The target is a response regulator receiver protein from Methanomicrobiaceae.

Target sequence: MSGDVERSADDPVKILIVEDDAIIAMDMEQVLNGKGYKVVGRVDRGEKALDAVEEKKPDIVLMDINIKGSLNGIDVAKMLLNDIHIKVIYVTAYSDVNMKEKAFETEPVGYLIKPVRETELIDMIRQATGGDS

Starting binder sequence: DKQRRIQRLIIRYRQFRDEFYEFIYRDIRAFYRRFDRRYKRAKSPEERRRIFEERQRAFQKFRNRYRKRYYRYLERLQFRYYEIRESRR

Predicted structure:
Amino acid sequence: MSGDVERSADDPVKILIVEDDAIIAMDMEQVLNGKGYKVVGRVDRGEKALDAVEEKKPDIVLMDINIKGSLNGIDVAKMLLNDIHIKVIYVTAYSDVNMKEKAFETEPVGYLIKPVRETELIDMIRQATGGDS
Amino acid sequence: DKQRRIQRLIIRYRQFRDEFYEFIYRDIRAFYRRFDRRYKRAKSPEERRRIFEERQRAFQKFRNRYRKRYYRYLERLQFRYYEIRESRR
């Protein structure tokens, strides 16, 4: 498929990272910034994720399910369902069938199991932004 | 300084996630190959179902082993990160 959509450096794809492990979050940020994406924030809890989405208006949210606070990543994704411009890719250490089924009720564009290789992360984001603007 | 020490942890995590994936990939391929051969040789639907059930149980044990290893590594990494953050240098 020749559906790779390149955005200019003037309007990079904006990514919010929702991850409570700081080293994992910083690794993802370095990888994504190095590939021409713009990481607009890193948050470690659900309440802050909702605030950051409203403030930063990301195109993509990389969403861990197990995060700090009273809202987990699936709860946050449910609250984002009404915003058709935001795409959720789950990036989670592990999930059983029940957790995965609950996650898919939020209609994510991707579901990645940690540890995630750099190429897997980049390919998923390209697929999520391919053919869409 | 703290910034350099944290960067080294990020690089070590990066190496772990890349190596962990190659280790899992090798083991997953061998695991499926064993059951695939048995499944293809099965002579009845009952035998295929039994082989599938064995595969499911063995896969759960496989997943649990790698999940524990991943979580143990993350715990050690988080502890080192905390130590660096709390240091004065």
């Amino acid at each position: 498929m020749s559906g790779d959509v390149e955005r200019s450096a003037d309007d990079p794809v904006k990514i919010l990272i929702v991850e409570d492990d700081a080293i994992i979050a910083m690794d993802m940020e370095q990888v994504l910034n190095g590939k021409g994406y713009k990481v607009v924030g890193r948050v470690d809890r659900g309440e802050k994720a909702l605030d950051a989405v409203e403030e930063k208006k990301p195109d993509i949210v990389l969403m861990d399910i197990n995060i700090k606070g009273s809202l987990n990543g699936i709860d946050v994704a449910k609250m984002l369902l009404n915003d058709i411009h935001i795409k959720v890719i789950y990036v989670t250490a592990y999930s059983d069938v029940n957790m995965k089924e609950k996650a898919f009720e939020t209609e994510p564009v991707g579901y990645l199991i940690k540890p995630v290789r750099e190429t897997e992360l980049i390919d998923m984001i390209r697929q999520a932004t391919g053919g869409d603007s | 300084d703290k910034q350099r020490r944290i960067q080294r942890l990020i690089i070590r995590y990066r190496q772990f996630r890349d190596e962990f994936y190659e280790f899992i990939y090798r083991d997953i391929r061998a695991f499926y190959r064993r059951f695939d051969r048995r499944y293809k040789r099965a002579k009845s639907p009952e035998e295929r179902r039994r082989i599938f059930e064995e595969r499911q149980r063995a896969f759960q044990k496989f997943r649990n082993r790698y999940r524990k290893r991943y979580y143990r590594y993350l715990e050690r990494l988080q502890f080192r990160y905390y130590e660096i953050r709390e240091s004065r240098r």

All structures and binding effects described here are predicted by computer, not measured in a laboratory.

We begin with two replacements in the binder, isoleucine 10 to asparagine and arginine 67 to isoleucine. Ile10, on the first helix, packs against target Ile23, Met26, Asp27 and Gln30, while Arg67, on the second, has no lasting contact. Put simply, the pair is predicted to make the binder stick far less tightly. No reliable bound arrangement emerges, plausibly because polar asparagine suits a partly greasy patch poorly. The starting design remains the reference, our best design so far.

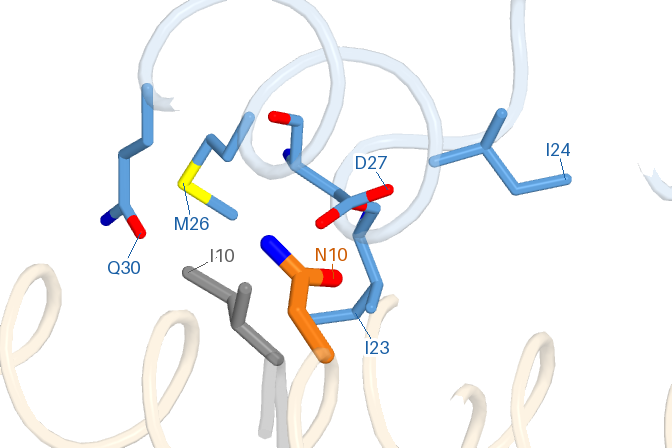
Isoleucine 10 to asparagine, overlaid on the reference pose near target Ile23, Met26, Asp27 and Gln30, with the old side chain gray, the new one orange and target residues blue. Each close-up shows one of several predicted models, with close polar atoms joined by dashes; some don't hold up in repeat predictions, and the text doesn't count them.

Next, isoleucine 10 to asparagine is paired with tyrosine 70 to glutamine. Tyr70 rests on target Lys114 and Pro115. Built from the reference, this variant is predicted to be much the weaker binder, and again the model cannot place it confidently. Suspicion falls on the shared Asn10, although neither variant isolates it.

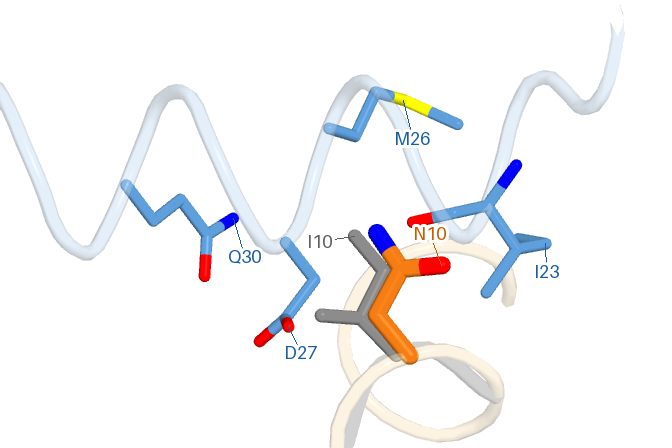
Isoleucine 10 to asparagine, overlaid on the reference pose beside target Ile23, Met26, Asp27 and Gln30.

Now take arginine 17 to leucine with arginine 67 to tyrosine. Arg17 forms a salt bridge with target Asp27, and Arg67 has no steady partner. Think of the pair as roughly neutral for predicted binding, so the reference stays. Leu17 lies against target Pro115, and Tyr67 against Tyr94 and Pro115. New packing may offset the loss of the salt bridge and of binder Gln78's hydrogen bond to target Asp21.

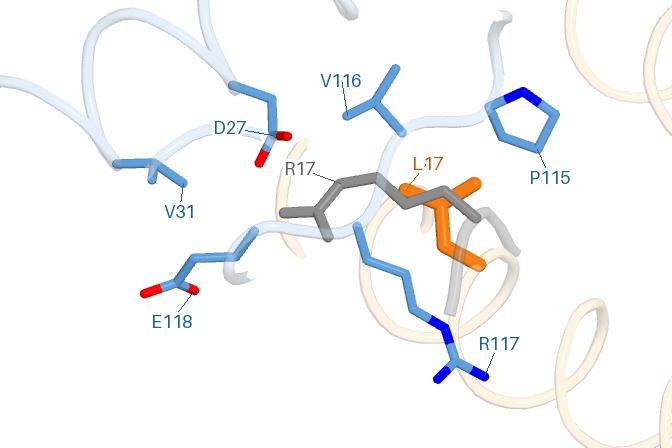
Arginine 17 to leucine, with target Asp27, Pro115 and Arg117.

Another variant combines isoleucine 6 to leucine with arginine 17 to lysine. Ile6 touches target Met26, and Arg17 pairs with Asp27. Its modelled affinity appears lower than the reference's. Lys17 keeps the salt bridge and reaches target Pro115, but Leu6 loses its contact and binder Ile10 slips off target Ile23 and Gln30. Looser packing along the first helix may be the cost.

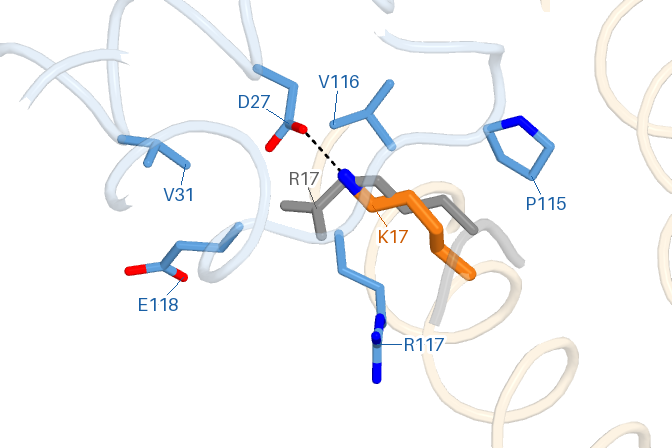
Arginine 17 to lysine, with target Asp27, Pro115 and Arg117.

Consider glutamine 7 to methionine and tyrosine 81 to phenylalanine. Gln7 hydrogen-bonds to target Gln30, while Tyr81 covers Ala22, Ile23 and Met26. Predicted affinity goes down. Phe81 keeps the same neighbors, whereas Met7 only grazes target Gln30, so the missing hydrogen bond is the likelier cause.

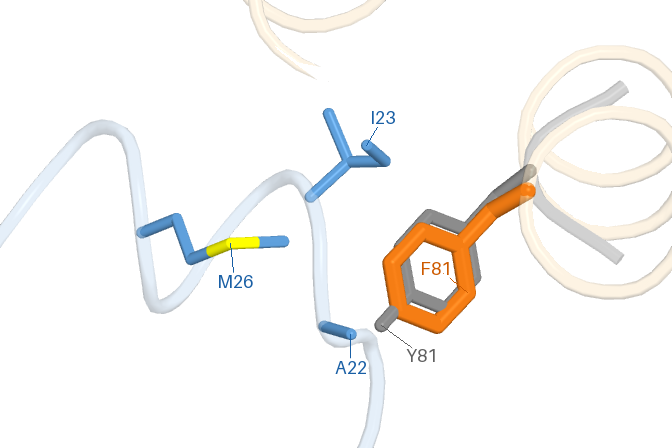
Tyrosine 81 to phenylalanine, with target Ala22, Ile23 and Met26.

We turn to leucine 9 to phenylalanine and tyrosine 21 to histidine. Leu9 sits against target Ile23, and Tyr21 against Arg117. What the pair does to predicted binding is weaken it sharply, leaving no trustworthy pose. A bulky ring at position 9 might crowd target Ile23, but the two effects cannot be separated.

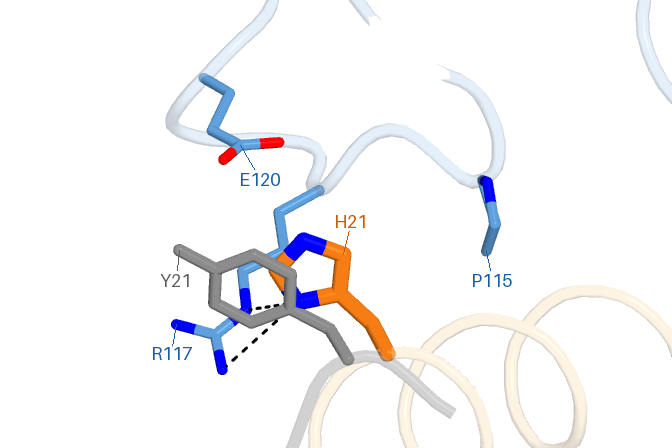
Tyrosine 21 to histidine, with target Pro115, Arg117 and Glu120.

The next replacements are isoleucine 24 to methionine and tyrosine 25 to asparagine, at first-helix positions without steady target contact. Put simply, they make the binder stick more tightly in the prediction, and this variant becomes the reference. Neither new residue engages the target, and binder Gln78 loses its hold on target Asp21, so the contacts do not explain the gain.

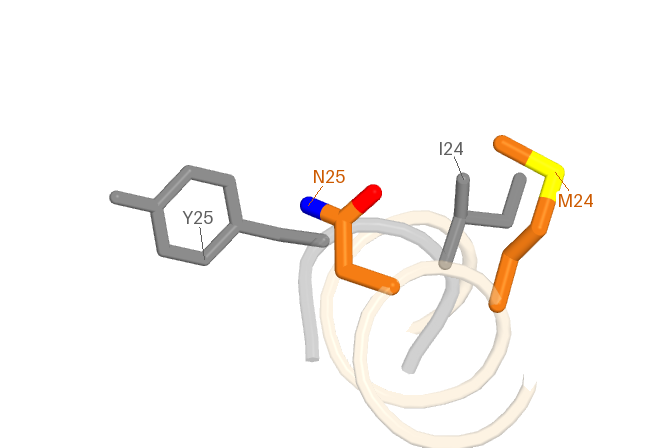
Isoleucine 24 to methionine and tyrosine 25 to asparagine, with no target residue near enough to draw.

With Met24 and Asn25 in place, we try isoleucine 10 to leucine and glutamate 22 to leucine. Ile10 lies on target Ile23, Met26, Asp27 and Gln30, while Glu22 just brushes Arg117. This variant is predicted to bind far more weakly than the reference it comes from. Leu10 keeps its neighbors except target Gln30, and Leu22 makes no steady contact. Position 10 may be sensitive to shape, since leucine branches farther from the backbone than isoleucine, though Leu22 could contribute.

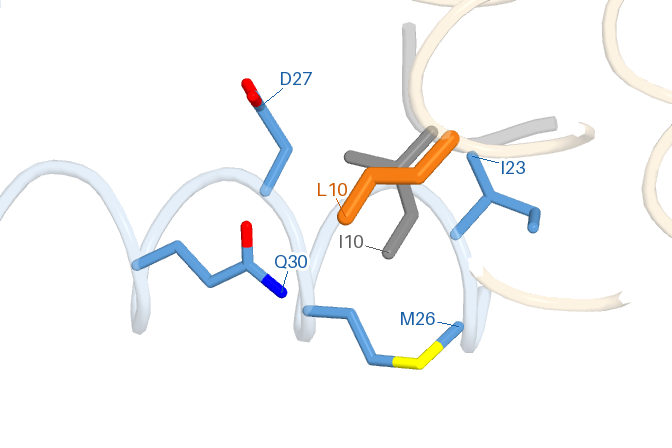
Isoleucine 10 to leucine, with target Ile23, Met26, Asp27 and Gln30.

Now combine arginine 12 to glutamate, aspartate 18 to asparagine and glutamate 22 to aspartate. Arg12 has no steady target partner, and the two acids only skim target Arg117. Think of this set as neutral for computed binding, leaving the reference in place. None of the new residues holds a contact, which suggests that these peripheral positions are tolerant.

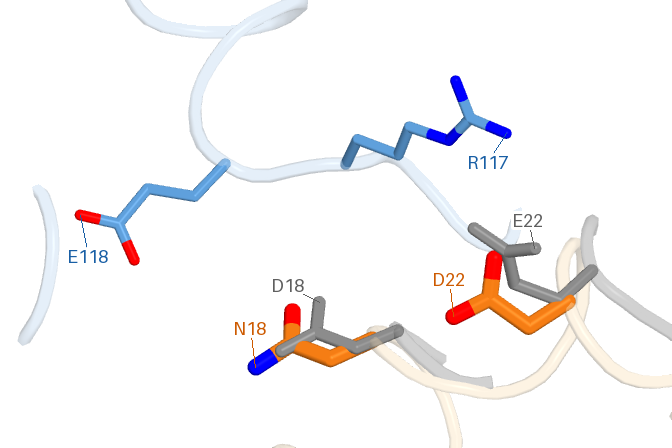
Aspartate 18 to asparagine and glutamate 22 to aspartate, with target Arg117 and Glu118.

On the second helix, take tyrosine 70 to tryptophan and tyrosine 71 to phenylalanine. Tyr70 packs against target Lys114 and Pro115, and Tyr71 against Ala93 and Tyr94. Predicted affinity seems lower than that of the reference. Trp70 retains only target Pro115, and Phe71 only Ala93. Aromatic character alone is apparently not enough, and tyrosine's size or hydroxyl may matter at one or both positions.

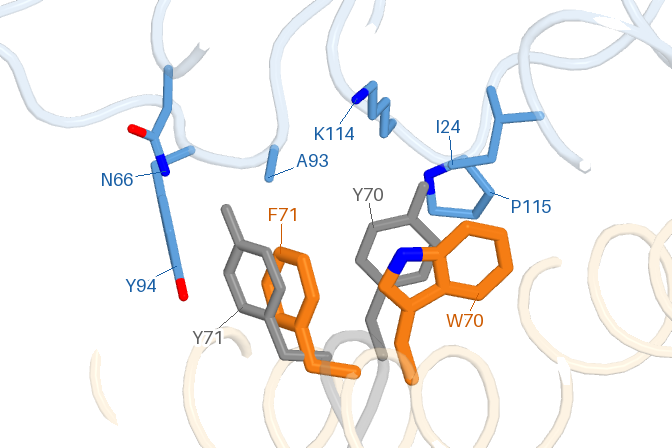
Tyrosine 70 to tryptophan and tyrosine 71 to phenylalanine, with target Ala93, Tyr94, Lys114 and Pro115.

Another variant carries tyrosine 13 to glutamate, arginine 14 to lysine and tyrosine 70 to alanine. Tyr13 covers target Ile23, Ile24 and Asp27, Arg14 makes a salt bridge to Asp27 and a hydrogen bond to Gln30, and Tyr70 rests on Lys114 and Pro115. Predicted affinity drops steeply, and the binder's placement becomes uncertain. Glu13 would bring a negative charge beside target Asp27, and removing two rings probably costs packing too.

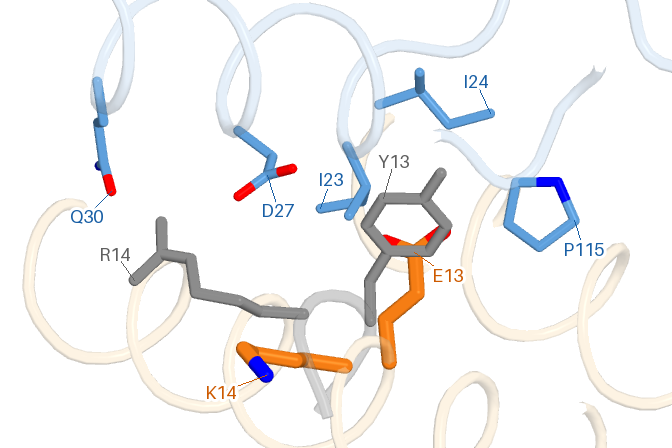
Tyrosine 13 to glutamate and arginine 14 to lysine, overlaid on the reference pose near target Ile23, Ile24, Asp27 and Gln30.

Staying here, consider tyrosine 13 to methionine with arginine 14 to glutamine. Both original residues engage target Asp27, the ring by packing and the arginine by charge. What these replacements do to modelled binding is weaken it greatly, with no dependable pose. Methionine has no ring and glutamine no charge, so target Asp27 probably loses support from both.

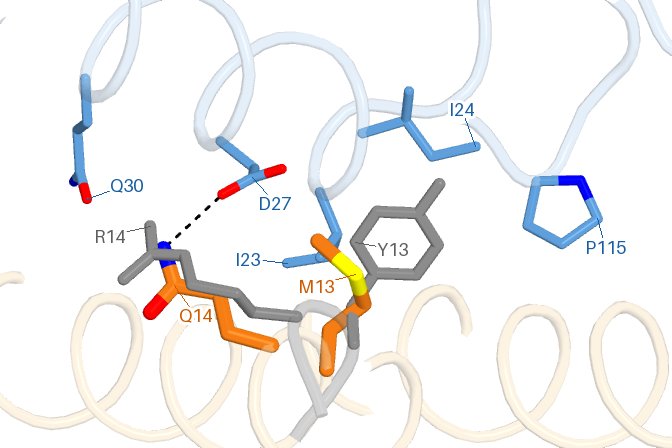
Tyrosine 13 to methionine and arginine 14 to glutamine, with target Ile23, Ile24, Asp27 and Gln30.

Next come tyrosine 13 to histidine and glutamine 78 to asparagine. Tyr13 lies over target Ile23, Ile24 and Asp27, while Gln78 now hardly reaches Asp20 and Asp21. Put simply, the pair is expected to make the binder stick more tightly, and it enters the reference. His13 preserves the packing and adds a hydrogen bond to target Asp27, and Asn78 hydrogen-bonds to Asp21. Some packing shifts elsewhere, but giving each acid a well-placed donor is a plausible source of the shared gain.

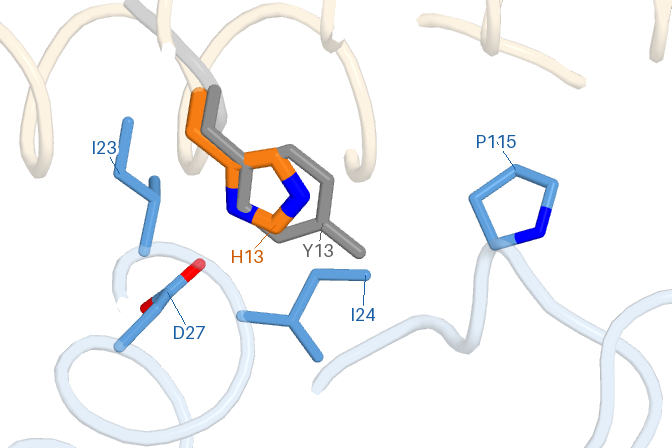
Tyrosine 13 to histidine, with target Ile23, Ile24 and Asp27.

From there we test tyrosine 21 to alanine, glutamate 53 to arginine and arginine 63 to tyrosine. Only Tyr21 has a steady contact, with target Arg117. The variant is predicted to be neither stronger nor weaker than the reference, which stays. Ala21 still touches target Arg117, and Arg53 remains out of contact. Tyr63 packs on target Ser95 and Ile113 and hydrogen-bonds to the Lys114 backbone, perhaps balancing the lost ring and binder Leu9's lost contact with target Ile23.

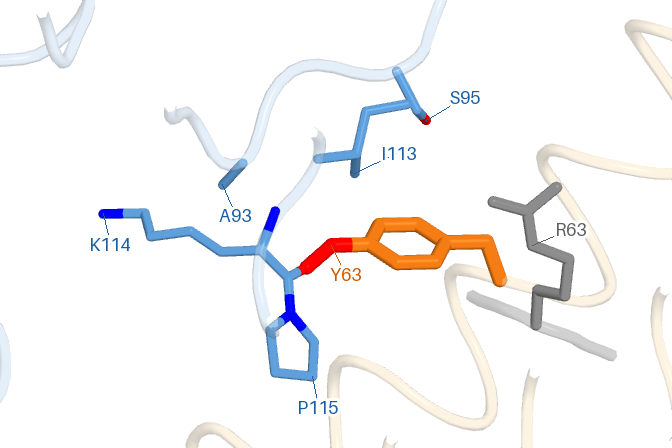
Arginine 63 to tyrosine, with target Ser95, Ile113 and Lys114.

Now take arginine 14 to glutamate, leucine 77 to tyrosine and asparagine 78 to tyrosine. Arg14 holds target Asp27 and Gln30, Leu77 grazes Ile23, and Asn78 bonds to Asp21. Think of this set as a major downgrade to predicted binding. No convincing complex forms in the model. Glu14 would repel target Asp27, and the two added rings may crowd the surface around Asp21 and Ile23.

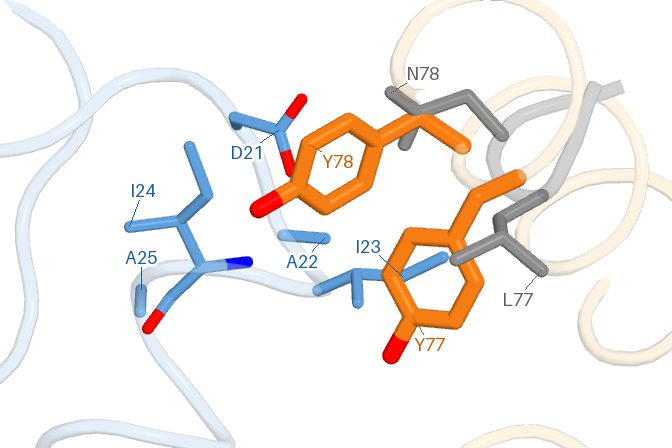
Leucine 77 to tyrosine and asparagine 78 to tyrosine, overlaid on the reference pose near target Asp21, Ala22 and Ile23.

Consider arginine 14 to lysine with aspartate 18 to glutamate. Arg14 engages target Asp27 and Gln30, while Asp18 sits near the like-charged Glu118. Computed affinity appears the same as the reference's, and neither replacement is kept. Lys14 maintains the salt bridge, suggesting that positive charge is what counts there and that it was not the main problem in its earlier variant. Glu18 gains a salt bridge to target Arg117 but stays close to Glu118, so attraction and repulsion may cancel.

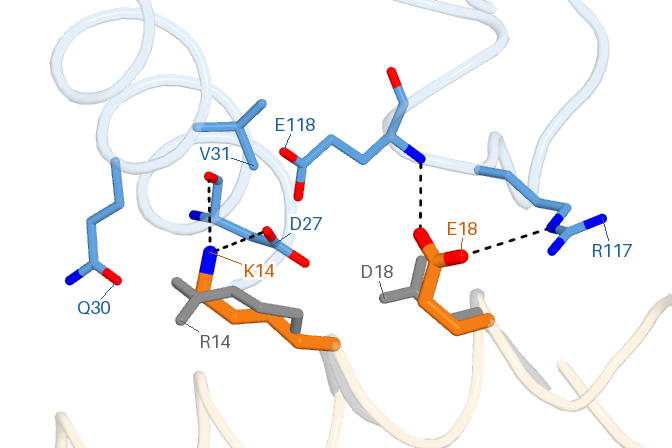
Arginine 14 to lysine and aspartate 18 to glutamate, with target Asp27, Gln30, Arg117 and Glu118.

Another combination is isoleucine 10 to valine, aspartate 18 to glutamine and phenylalanine 62 to valine. Ile10 now packs against target Met26, Asp27 and Gln30, Asp18 is near Glu118, and Phe62 has no lasting contact. Predicted affinity goes up, and all three join the reference. Val10 keeps target Met26 and Asp27, Gln18 only brushes Glu118, and Val62 stays off the interface. Relief of charge repulsion may help, although Asn18 brought no gain in an earlier combination. Valine also shares isoleucine's branching next to the backbone, which may explain why it is accommodated.

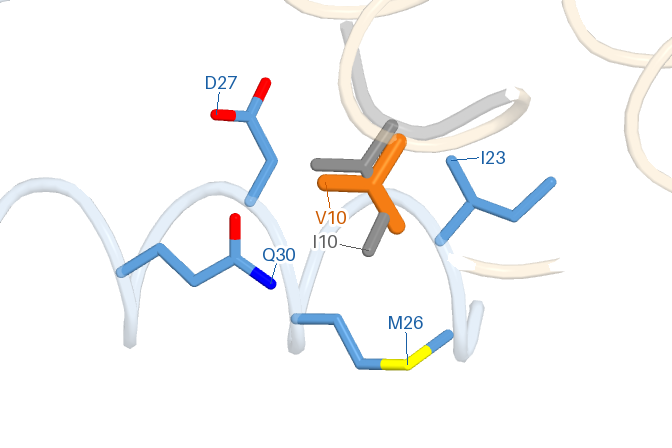
Isoleucine 10 to valine, with target Ile23, Met26, Asp27 and Gln30.

We then try glutamate 22 to aspartate and glutamine 60 to threonine. Glu22 has no steady partner at this point, and Gln60 lightly touches target Ser95. What the pair does to predicted binding is leave it about as it is, so the reference stands. Neither new residue engages the target, and there was probably little to lose.

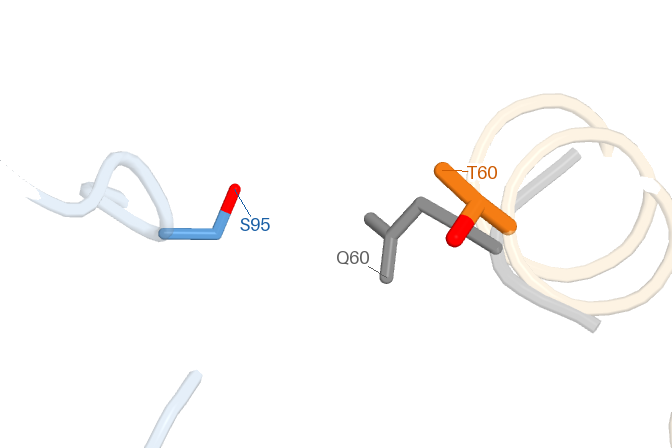
Glutamine 60 to threonine, with target Ser95.

Now take phenylalanine 20 to asparagine and tyrosine 21 to asparagine. Both rings lie on target Pro115, and Tyr21 also bonds to its backbone and touches Arg117. Put simply, the binder is predicted to stick about as well as before, and the reference is retained. The asparagines make little or no contact, but binder Arg14 gains packing on target Val31, and binder Arg17 a hydrogen bond to the target Val116 backbone. These adjustments may compensate for the rings.

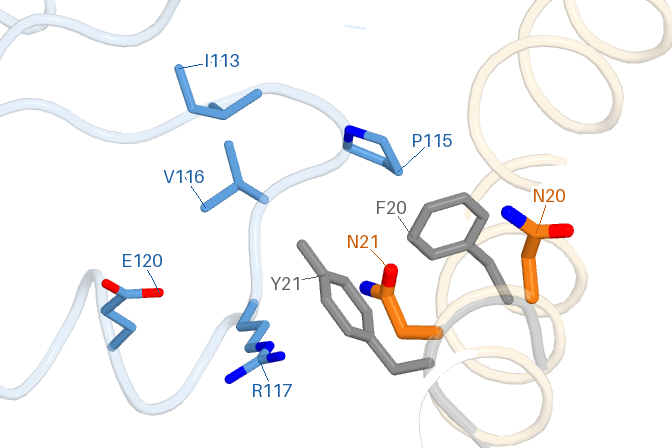
Phenylalanine 20 to asparagine and tyrosine 21 to asparagine, with target Pro115, Val116 and Arg117.

The best design overall is thus the reference carrying Val10, His13, Gln18, Met24, Asn25, Val62 and Asn78. It has a confidently modelled interface and is predicted to bind far better than the starting design.

Final binder sequence: DKQRRIQRLVIRHRQFRQEFYEFMNRDIRAFYRRFDRRYKRAKSPEERRRIFEERQRAFQKVRNRYRKRYYRYLERLNFRYYEIRESRR

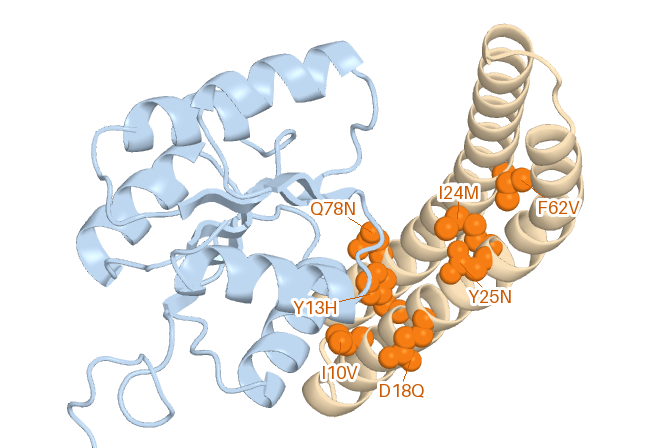
The whole final complex, with the target pale blue, the binder pale orange and side chains that differ from the start as orange spheres.

Because the replacements come in groups, the lessons for single positions are inferences. The predictions favor a binder that covers the hydrophobic patch of target Ile23, Ile24 and Met26 while satisfying the polar residues beside it. On the binder, that means nonpolar Ile6 and Leu9, valine or isoleucine at position 10, and Leu74 and a ring at 81 from the second helix. Target Asp27 is best served by a ring at binder position 13, preferably hydrogen-bonding histidine, and a positive charge at 14, supported by Arg17. Binder Gln7 and Asn78 supply amides for target Gln30 and Asp21, and tyrosines at binder positions 70 and 71 suit target Pro115 and Ala93.

The rings at binder positions 20 and 21 appear more dispensable, and a neutral residue at 18 avoids repulsion from target Glu118. The predictions disfavor acids at binder positions 13 and 14, asparagine or leucine at 10, loss of the Gln7 hydrogen bond, and added bulk at 9, 77 and 78.